Researcher: The target is a metazoan tyrosine--tRNA ligase, possibly a single domain of it.

Target sequence: MATSTDPPKSPTDPSSLTAEEKHHLITRNLQEVLGDDTLRKILPERNISIYWGTATTGKPHIAYFVCIAKISDFLKAGCAVTVLLADLHGYLDNLKAPWELLAHRVKYYEFIIKSMLESIGVPLEKLKFVRGTDYQLSREYTLDVYKMTSVVSQHDAKKAGAEVVKQVKFPLLSGLLYPGLQALDEEYLKVDAQFGGEDQRKIFTFAEKYLPRLRYKKRIHFMNP

Starting minibinder: SLDELFKIRARKMIKLLNDPNATEEEEDEFAEELKKLAKEYGEEFLWLVDVFEDGKEYRKKNQ

Folding the sequences together gives this model.
């Protein structure tokens, strides 16, 4: 009965989106969603929180810009987004860089990612950056790392890291720690979901298996192609 | 400072990636400038070359 001559609401206003519209923005162009049923249960009640990590050890590549585009989708859908500047993971990945260089690189990565998102024009109020070492060196996190090592088999840790940790002739113990730390980051960043590329699938299923072993809830996982 | 120089170059990179009128010659000149800076100041500028080239490829795939 009421006629509407108002312009449509801005596509960047998440308060105007239905749960189905948010789900579409969140999941569009993803290759796979682990835990989509959980996502569909949450969205009618509240927005979700998501993290994406980059290990600051490698150069960006085309998937980096694809990740920036998805972060834009998440923010448009009203998600809180945490970018993890994973300096500790960069150190653990066969000691590619000394601590001083990692700290230096972290601020450049943060600047580039923030500037790219600003250039797209997405409001950044729900975007934050966290360095891994801001929480990963805490007493609580460290004790949970030891607890994780007490329940994870060498086989599972090696399998989970096969596509992510640099493969070398003489693998180091730090590579076996990598998947467990990534699983714990989901808890310590207090997120509902983690986002990454398809190469993360084994680490994501690892996290779904082992977080409950420490009495933490498993998370939703989003994978780009 | 090196931080300020990096930020100036990163901003120019983003501007070129978003500029529909940027020419291939302008983009090639910028990439060479970054390579020269890498020799003088460090790997961060080679890394920035790689970001720039990936950004151009992404733009091409999504036009």
């Amino acid at each position: 009965m009421a006629t509407s001559t108002d312009p449509p609401k801005s596509p960047t206003d998440p308060s105007s989106l239905t749960a189905e519209e948010k789900h579409h923005l969140i999941t569009r162009n993803l290759q796979e969603v682990l835990g989509d049923d959980t996502l569909r249960k949450i969205l009618p009640e509240r927005n979700i929180s998501i993290y994406w990590g980059t290990a600051t050890t490698g150069k960006p590549h085309i998937a980096y810009f694809v990740c920036i585009a998805k972060i834009s989708d998440f923010l448009k859908a009203g998600c809180a987004v945490t970018v993890l500047l994973a300096d500790l993971h960069g150190y653990l990945d066969n000691l590619k860089a000394p601590w001083e260089l990692l700290a230096h690189r972290v601020k450049y990565y943060e600047f580039i990612i923030k500037s790219m998102l600003e250039s797209i024009g997405v409001p950044l109020e729900k975007l934050k950056f966290v360095r891994g070492t801001d929480y990963q060196l805490s007493r609580e996190y460290t004790l949970d790392v030891y607890k994780m090592t007490s329940v994870v088999s060498q086989h599972d840790a090696k399998k989970a890291g096969a596509e992510v940790v640099k493969q070398v002739k003489f693998p180091l113990l730090s590579g076996l720690l990598y998947p467990g730390l990534q699983a714990l980051d989901e808890e310590y960043l207090k997120v509902d979901a983690q986002f990454g590329g398809e190469d993360q699938r084994k680490i994501f299923t690892f996290a779904e298996k082992y977080l409950p072993r420490l009495r933490y809830k498993k998370r939703i996982h989003f994978m780009n192609p | 400072s090196l931080d300020e120089l990096f930020k100036i170059r990163a901003r120019k990179m983003i501007k070129l990636l978003n500029d529909p009128n940027a020419t291939e010659e302008e983009e090639d000149e910028f990439a060479e400038e970054l390579k020269k800076l890498a020799k003088e100041y460090g790997e961060e500028f080679l890394w920035l070359v790689d970001v720039f080239e990936d950004g151009k490829e992404y733009r091409k795939k999504n036009q």

Modeller: All the structures and effects on binding here are computed predictions, not laboratory measurements.

Researcher: Take the starting binder as the template. If p.Asp54Trp + p.Gly55Ile were made, would it lose grip on the target?

Modeller: Yes, its predicted grip loosens. In the binder's third helix, Asp54 hydrogen-bonds to the backbone of target His61 and Ile62, while Gly55 only grazes Phe65. Tryptophan gives up those bonds, both new side chains reach target Met116, and the binder shifts, perhaps to accommodate their bulk. The template stays.

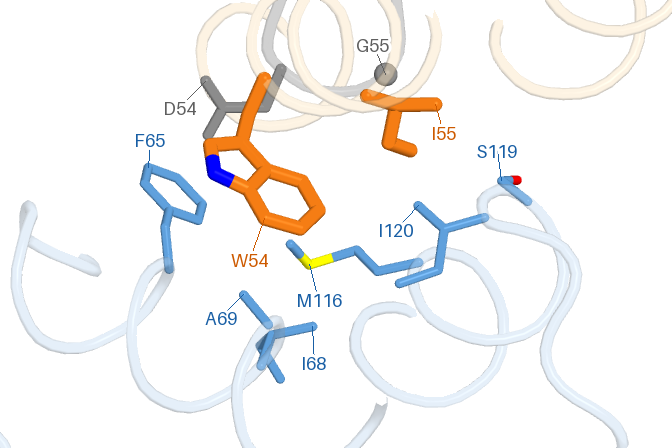
p.Asp54Trp + p.Gly55Ile near target Phe65 and Met116, with the old binder laid onto the new pose, old side chains gray, new ones orange and target residues blue. The close-ups each come from a single predicted structure, whose polar contacts are dashed; a bond that most other predictions lack is treated as absent in the text.

Researcher: Consider p.Phe6Tyr + p.Lys7Ile. Does it raise, lower or preserve binding?

Modeller: It lowers predicted binding sharply, leaving no reliable pose. In the template's first helix, Phe6 rests against target Tyr108 and Ile112, and Lys7 against Phe111. Tyrosine's hydroxyl may suit that greasy patch poorly, though either substitution could be responsible.

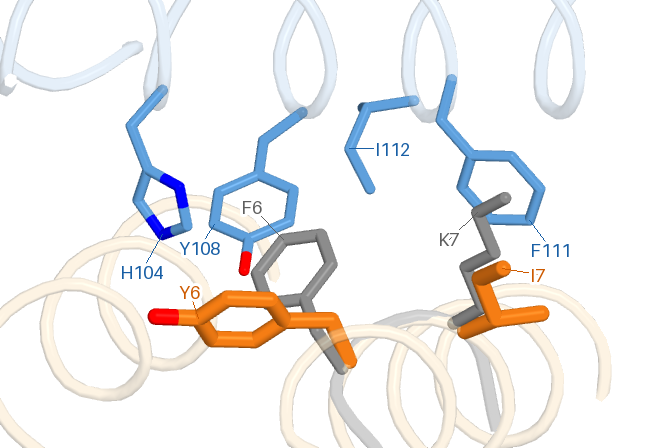
p.Phe6Tyr + p.Lys7Ile laid onto the earlier pose, beside target Tyr108, Phe111 and Ile112.

Researcher: After p.Glu44Arg + p.Leu48His, how well does the binder bind?

Modeller: Probably far less well, as it has no dependable placement. Binder Glu44 hydrogen-bonds to target His104, and Leu48 brushes Ile112. Arginine reverses the charge near target Arg105, and histidine brings polarity to a hydrophobic spot, so both are plausible culprits.

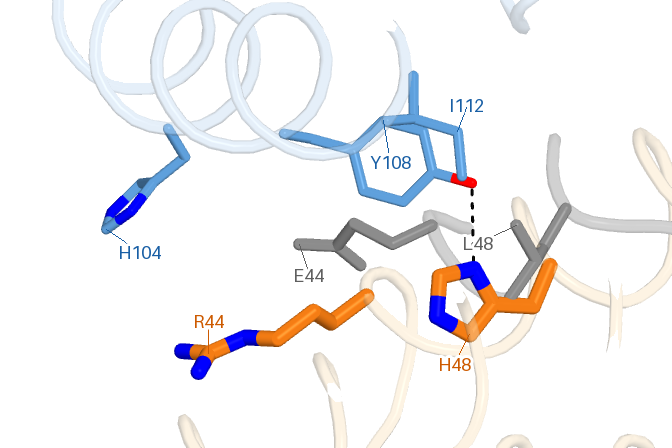
p.Glu44Arg + p.Leu48His with target His104, Tyr108 and Ile112.

Researcher: Does p.Phe6Ile + p.Asp50Lys give better affinity than the template has?

Modeller: No, predicted affinity is much poorer, and the pose is uncertain. The binder loses the ring that lies against target Tyr108. Its Asp50 also forms a salt bridge with target Lys59, which a lysine would be expected to repel.

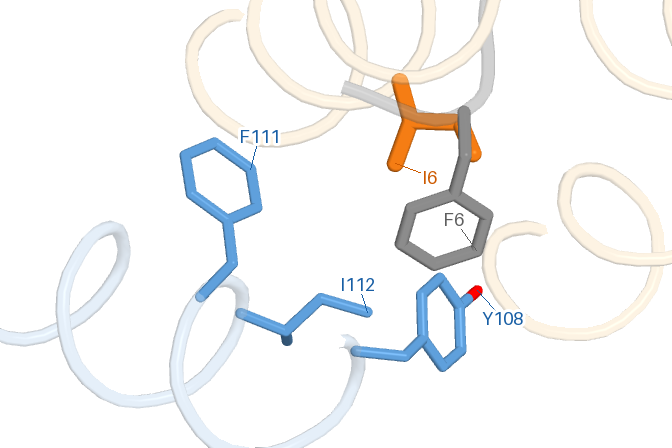
p.Phe6Ile with target Tyr108, Phe111 and Ile112.

Researcher: Would a p.Arg11Lys + p.Glu44Asp variant lose grip?

Modeller: No, its modelled grip tightens. Binder Lys11 lies against target Phe111 as arginine did. Asp44 keeps the hydrogen bond to target His104 and the contact with Tyr108, on a shorter side chain. Both charges are conserved, and the contacts don't explain the gain. This becomes the template.

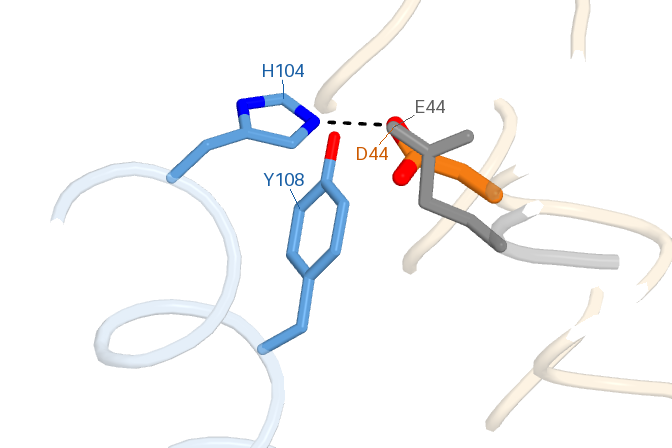
p.Glu44Asp with target His104 and Tyr108.

Researcher: Consider p.Leu17Val + p.Asp54Asn. What happens to binding?

Modeller: It falls in the prediction. Binder Leu17 reaches target Phe65, but the shorter valine makes no lasting contact here. Asn54 also leaves Phe65, and its hydrogen bond moves from the target backbone at His61 to Pro60. Reduced cover of that aromatic ring may be the cost.

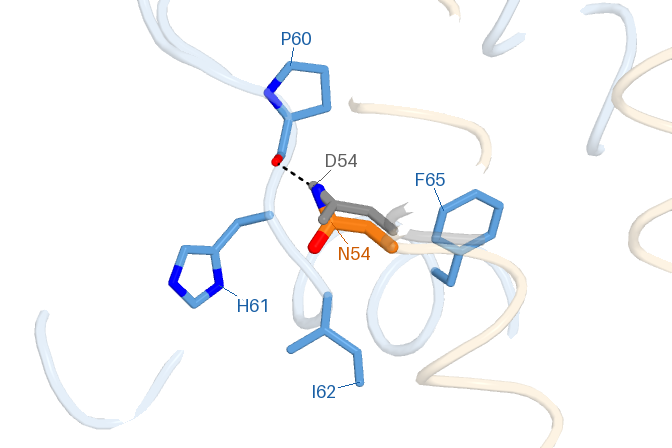
p.Asp54Asn with target Pro60, His61, Ile62 and Phe65.

Researcher: How well does it bind after p.Ile14Met + p.Asp50Leu?

Modeller: Probably much worse, with no convincing pose. Binder Ile14 sits against target Ser115 and Met116, while Asp50 now only skims Lys59 and Pro60. Flexible methionine may fit less snugly than branched isoleucine, and leucine removes an acid near a lysine, but their effects can't be separated.

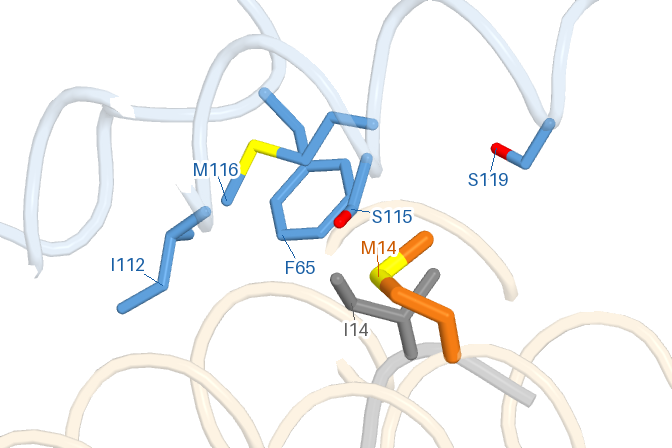
p.Ile14Met with target Ile112, Ser115 and Met116.

Researcher: Does p.Ile14Leu + p.Glu57Asp improve on the template's affinity?

Modeller: No, computed affinity is poorer. Binder Leu14 still meets target Ser115 and Met116, but Asp57 no longer holds Ile62 as the longer glutamate did. Binder Trp47 and Val51 also come away from target Pro60, and Asp54 changes backbone partners, suggesting that the third helix seats less well.

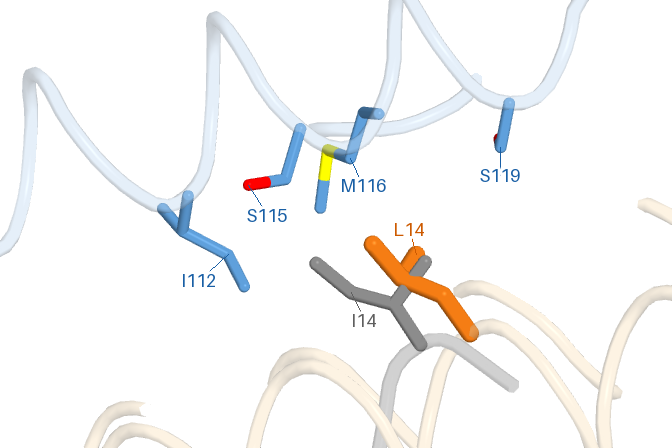
p.Ile14Leu with target Ser115 and Met116.

Researcher: If p.Lys11Ser + p.Trp47Asp were made, would the grip loosen?

Modeller: Yes, greatly, according to the prediction. Binder Trp47 spans target Pro60, Arg105, Tyr108, Tyr109 and Ile112, whereas aspartate offers only a salt bridge to Arg105. Ser11 hardly reaches target Phe111, where lysine lay. The new charge pair apparently cannot repay so much lost packing.

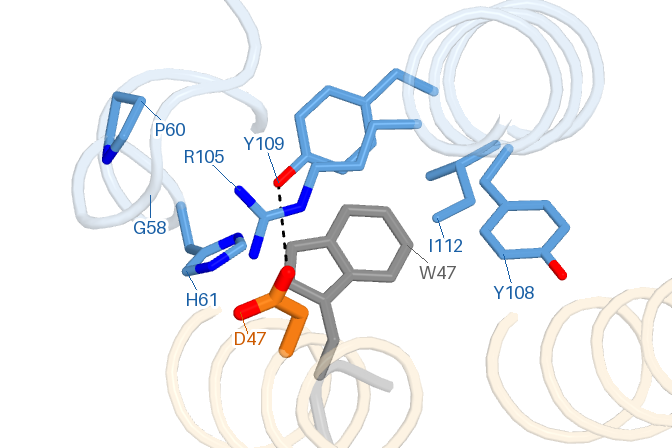
p.Trp47Asp with target Pro60, Arg105, Tyr108, Tyr109 and Ile112.

Researcher: Take p.Leu46Lys + p.Asp54Glu. Is binding raised, lowered or preserved?

Modeller: Lowered, in the model. Binder position 46 has no stable target contact with either residue. Glu54 moves its backbone hydrogen bond from target His61 to Ile62 and loses Phe65. The longer acid may fit awkwardly, though an indirect effect of Lys46 remains possible.

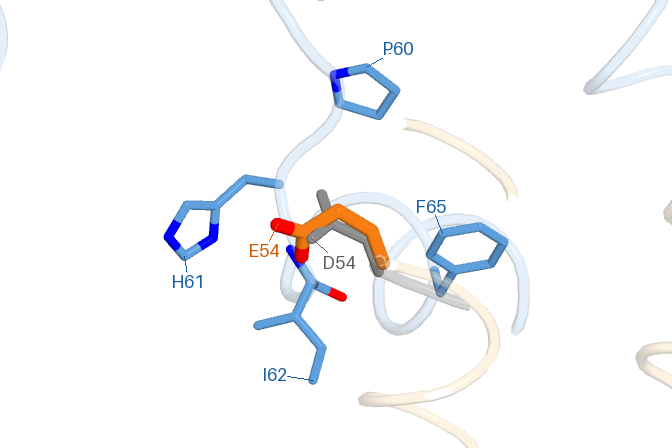
p.Asp54Glu with target His61, Ile62 and Phe65.

Researcher: After p.Glu43Asp + p.Val51Leu, how well does it bind?

Modeller: Probably better than before. Binder Val51 touches target Pro60 and Phe65, and leucine keeps both while extending to Ile112 and Met116. Position 43 stays at the margin, grazing target Arg105 instead of Leu101. Fuller occupation of the hydrophobic pocket is the likelier explanation, although it isn't isolated. Both substitutions enter the template.

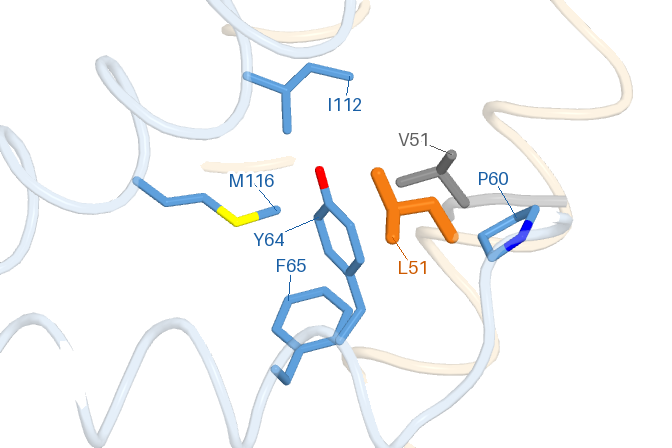
p.Val51Leu with target Pro60, Phe65, Ile112 and Met116.

Researcher: Does p.Asp54Leu + p.Glu57Phe bring better affinity?

Modeller: No, predicted affinity is about equal. Binder Leu54 gives up the hydrogen bond to target His61 and the contact with Phe65, but lies against Pro60, His61 and Ile62. Phe57 scarcely meets Ile62, where glutamate rested. The hydrogen bond therefore seems dispensable. The template is unchanged.

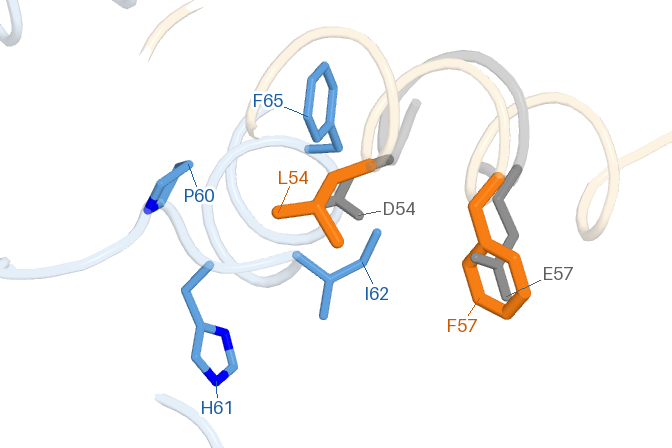
p.Asp54Leu + p.Glu57Phe with target Pro60, His61, Ile62 and Phe65.

Researcher: Would p.Leu17Val + p.Asp50Tyr cost the binder its grip?

Modeller: No, the expected grip is about the same. This time binder Val17 does reach target Phe65, and Tyr50 rests on Pro60 as aspartate did. Binder Leu51 loses Phe65, while Asp54 switches its backbone bonding from target His61 to Tyr64 and Phe65. Position 50 apparently need not be acidic, but the template stays.

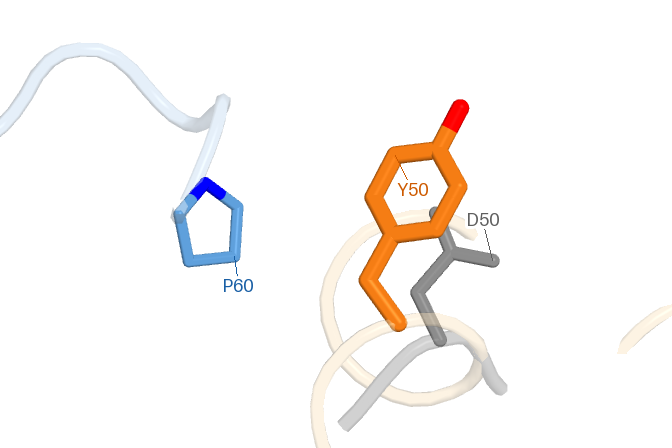
p.Asp50Tyr with target Pro60.

Researcher: Consider p.Lys7Glu + p.Asp54Ala. Which way does binding go?

Modeller: The model has it rising. Binder Glu7 lies along target Phe111 as lysine did. Ala54 gives up the backbone hydrogen bond and the Ile62 contact but still touches target His61 and Phe65. A methyl group favors a helix and avoids the cost of burying a charge, while Glu7 might suit nearby target Lys107. Either could contribute, and both join the template.

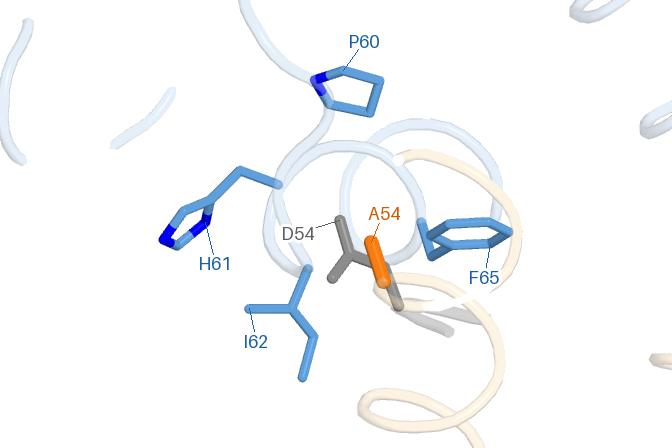
p.Asp54Ala with target Pro60, His61, Ile62 and Phe65.

Researcher: How does it bind after p.Leu51Phe + p.Tyr58Leu?

Modeller: Probably less well. Binder Phe51 keeps most of leucine's pocket but trades target Met116 for Tyr109, and binder Trp47 loses its hydrogen bond to that tyrosine. Leu58 retains target Ile62 and Phe65 but misses Val66, which Tyr58 covered. The ring may crowd the pocket while the smaller residue leaves its edge exposed.

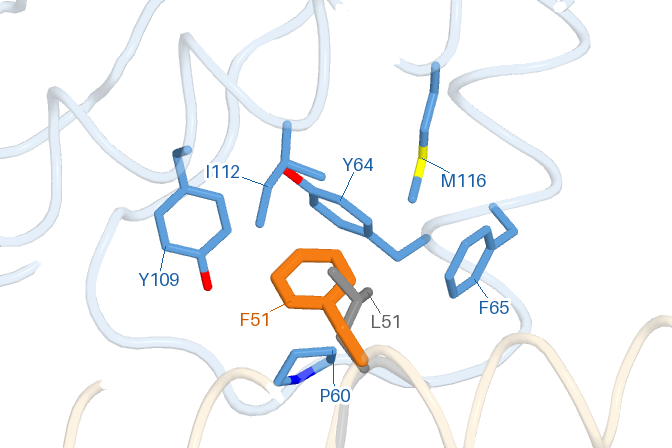
p.Leu51Phe with target Phe65, Tyr109, Ile112 and Met116.

Researcher: Is affinity better than the template's with p.Ile14Lys + p.Leu48Gln?

Modeller: No, it is predicted to be far poorer, and no trustworthy pose emerges. Binder Ile14 covers target Ser115 and Met116, and Leu48 sits at the edge of Ile112. Charged and polar replacements there would be costly to bury, and might also disturb the binder's own helix packing.

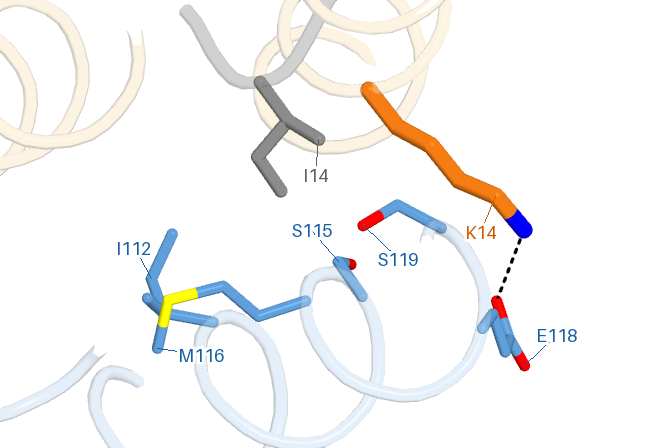
p.Ile14Lys with target Ser115, Met116 and Glu118.

Researcher: If p.Phe6Met + p.Asp50Asn were made, would it lose grip?

Modeller: Yes, the computed grip loosens greatly. Binder Met6 keeps target Tyr108 but loses Ile112, while Asn50 touches Lys59 and Pro60 just as aspartate did. Binder Asp3 also slips off target Tyr108, and Asp44 loses its salt bridge to Arg105. Since an uncharged position 50 was tolerated earlier, the missing phenyl ring is the stronger suspect.

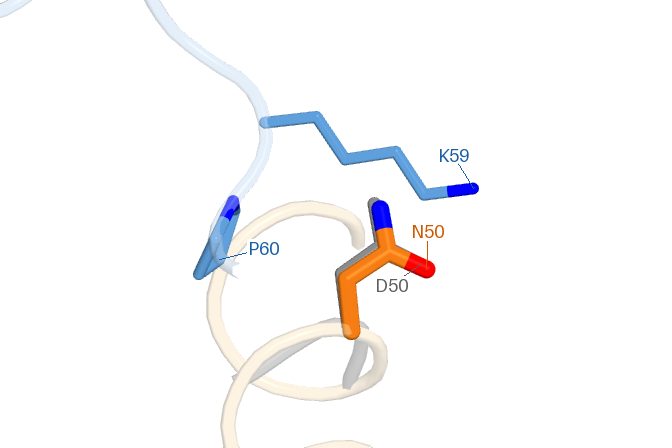
p.Asp50Asn with target Lys59 and Pro60.

Researcher: Consider p.Phe6Glu + p.Leu51Phe. Does it raise, lower or preserve binding?

Modeller: It lowers predicted binding steeply, with no credible pose. Glutamate puts a charge where binder Phe6 meets target Tyr108 and Ile112, and phenylalanine enlarges the residue in the pocket by Phe65 and Met116. The earlier Phe51 variant kept its pose, which points toward Glu6 without proving it.

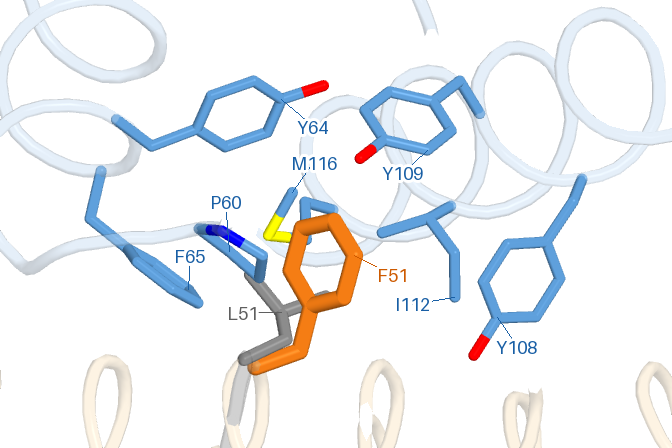
p.Leu51Phe with target Pro60, Phe65, Ile112 and Met116.

Researcher: Which design comes out best overall?

Modeller: The template from the fourteenth step, carrying p.Lys7Glu + p.Arg11Lys + p.Glu43Asp + p.Glu44Asp + p.Val51Leu + p.Asp54Ala. It is predicted to bind far better than the starting binder, with a confidently modelled interface.

Its sequence: SLDELFEIRAKKMIKLLNDPNATEEEEDEFAEELKKLAKEYGDDFLWLVDLFEAGKEYRKKNQ

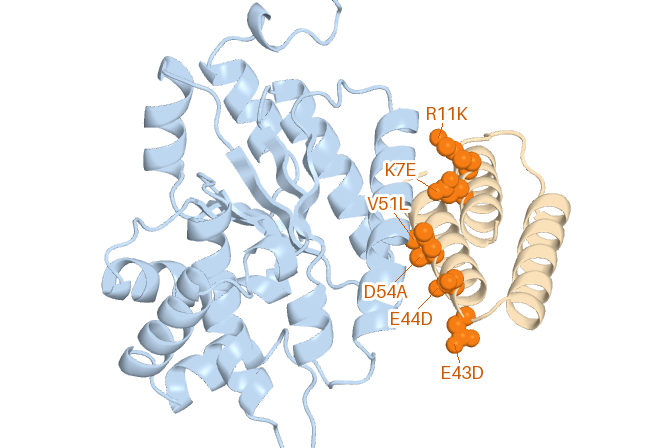
The whole final complex, with the target pale blue, the binder pale orange and side chains that differ from the start as orange spheres.

Researcher: What does this target want from a binder?

Modeller: The predictions favor a closely fitted hydrophobic center. On the binder's first helix, that means Phe6 against target Tyr108 and Ile112, and Ile14 against Ser115 and Met116. On the third, it means broad Trp47 across target Pro60, Tyr109 and Ile112, Leu51 reaching Phe65 and Met116, small Ala54 beside His61, and Tyr58 over Ile62, Phe65 and Val66.

Around the rim, they favor binder Asp3 paired with target Lys107, Asp44 with His104 and Arg105, Lys11 with Glu118, and Asn18 with Ser119. Binder position 7 accepts either charge along target Phe111.

They argue against replacing binder Phe6, Ile14 or Trp47, making Leu48 polar, putting a positive charge at 44 or 50, or placing large rings at 51 or 54. Because substitutions always came in pairs, each single-position preference remains an inference.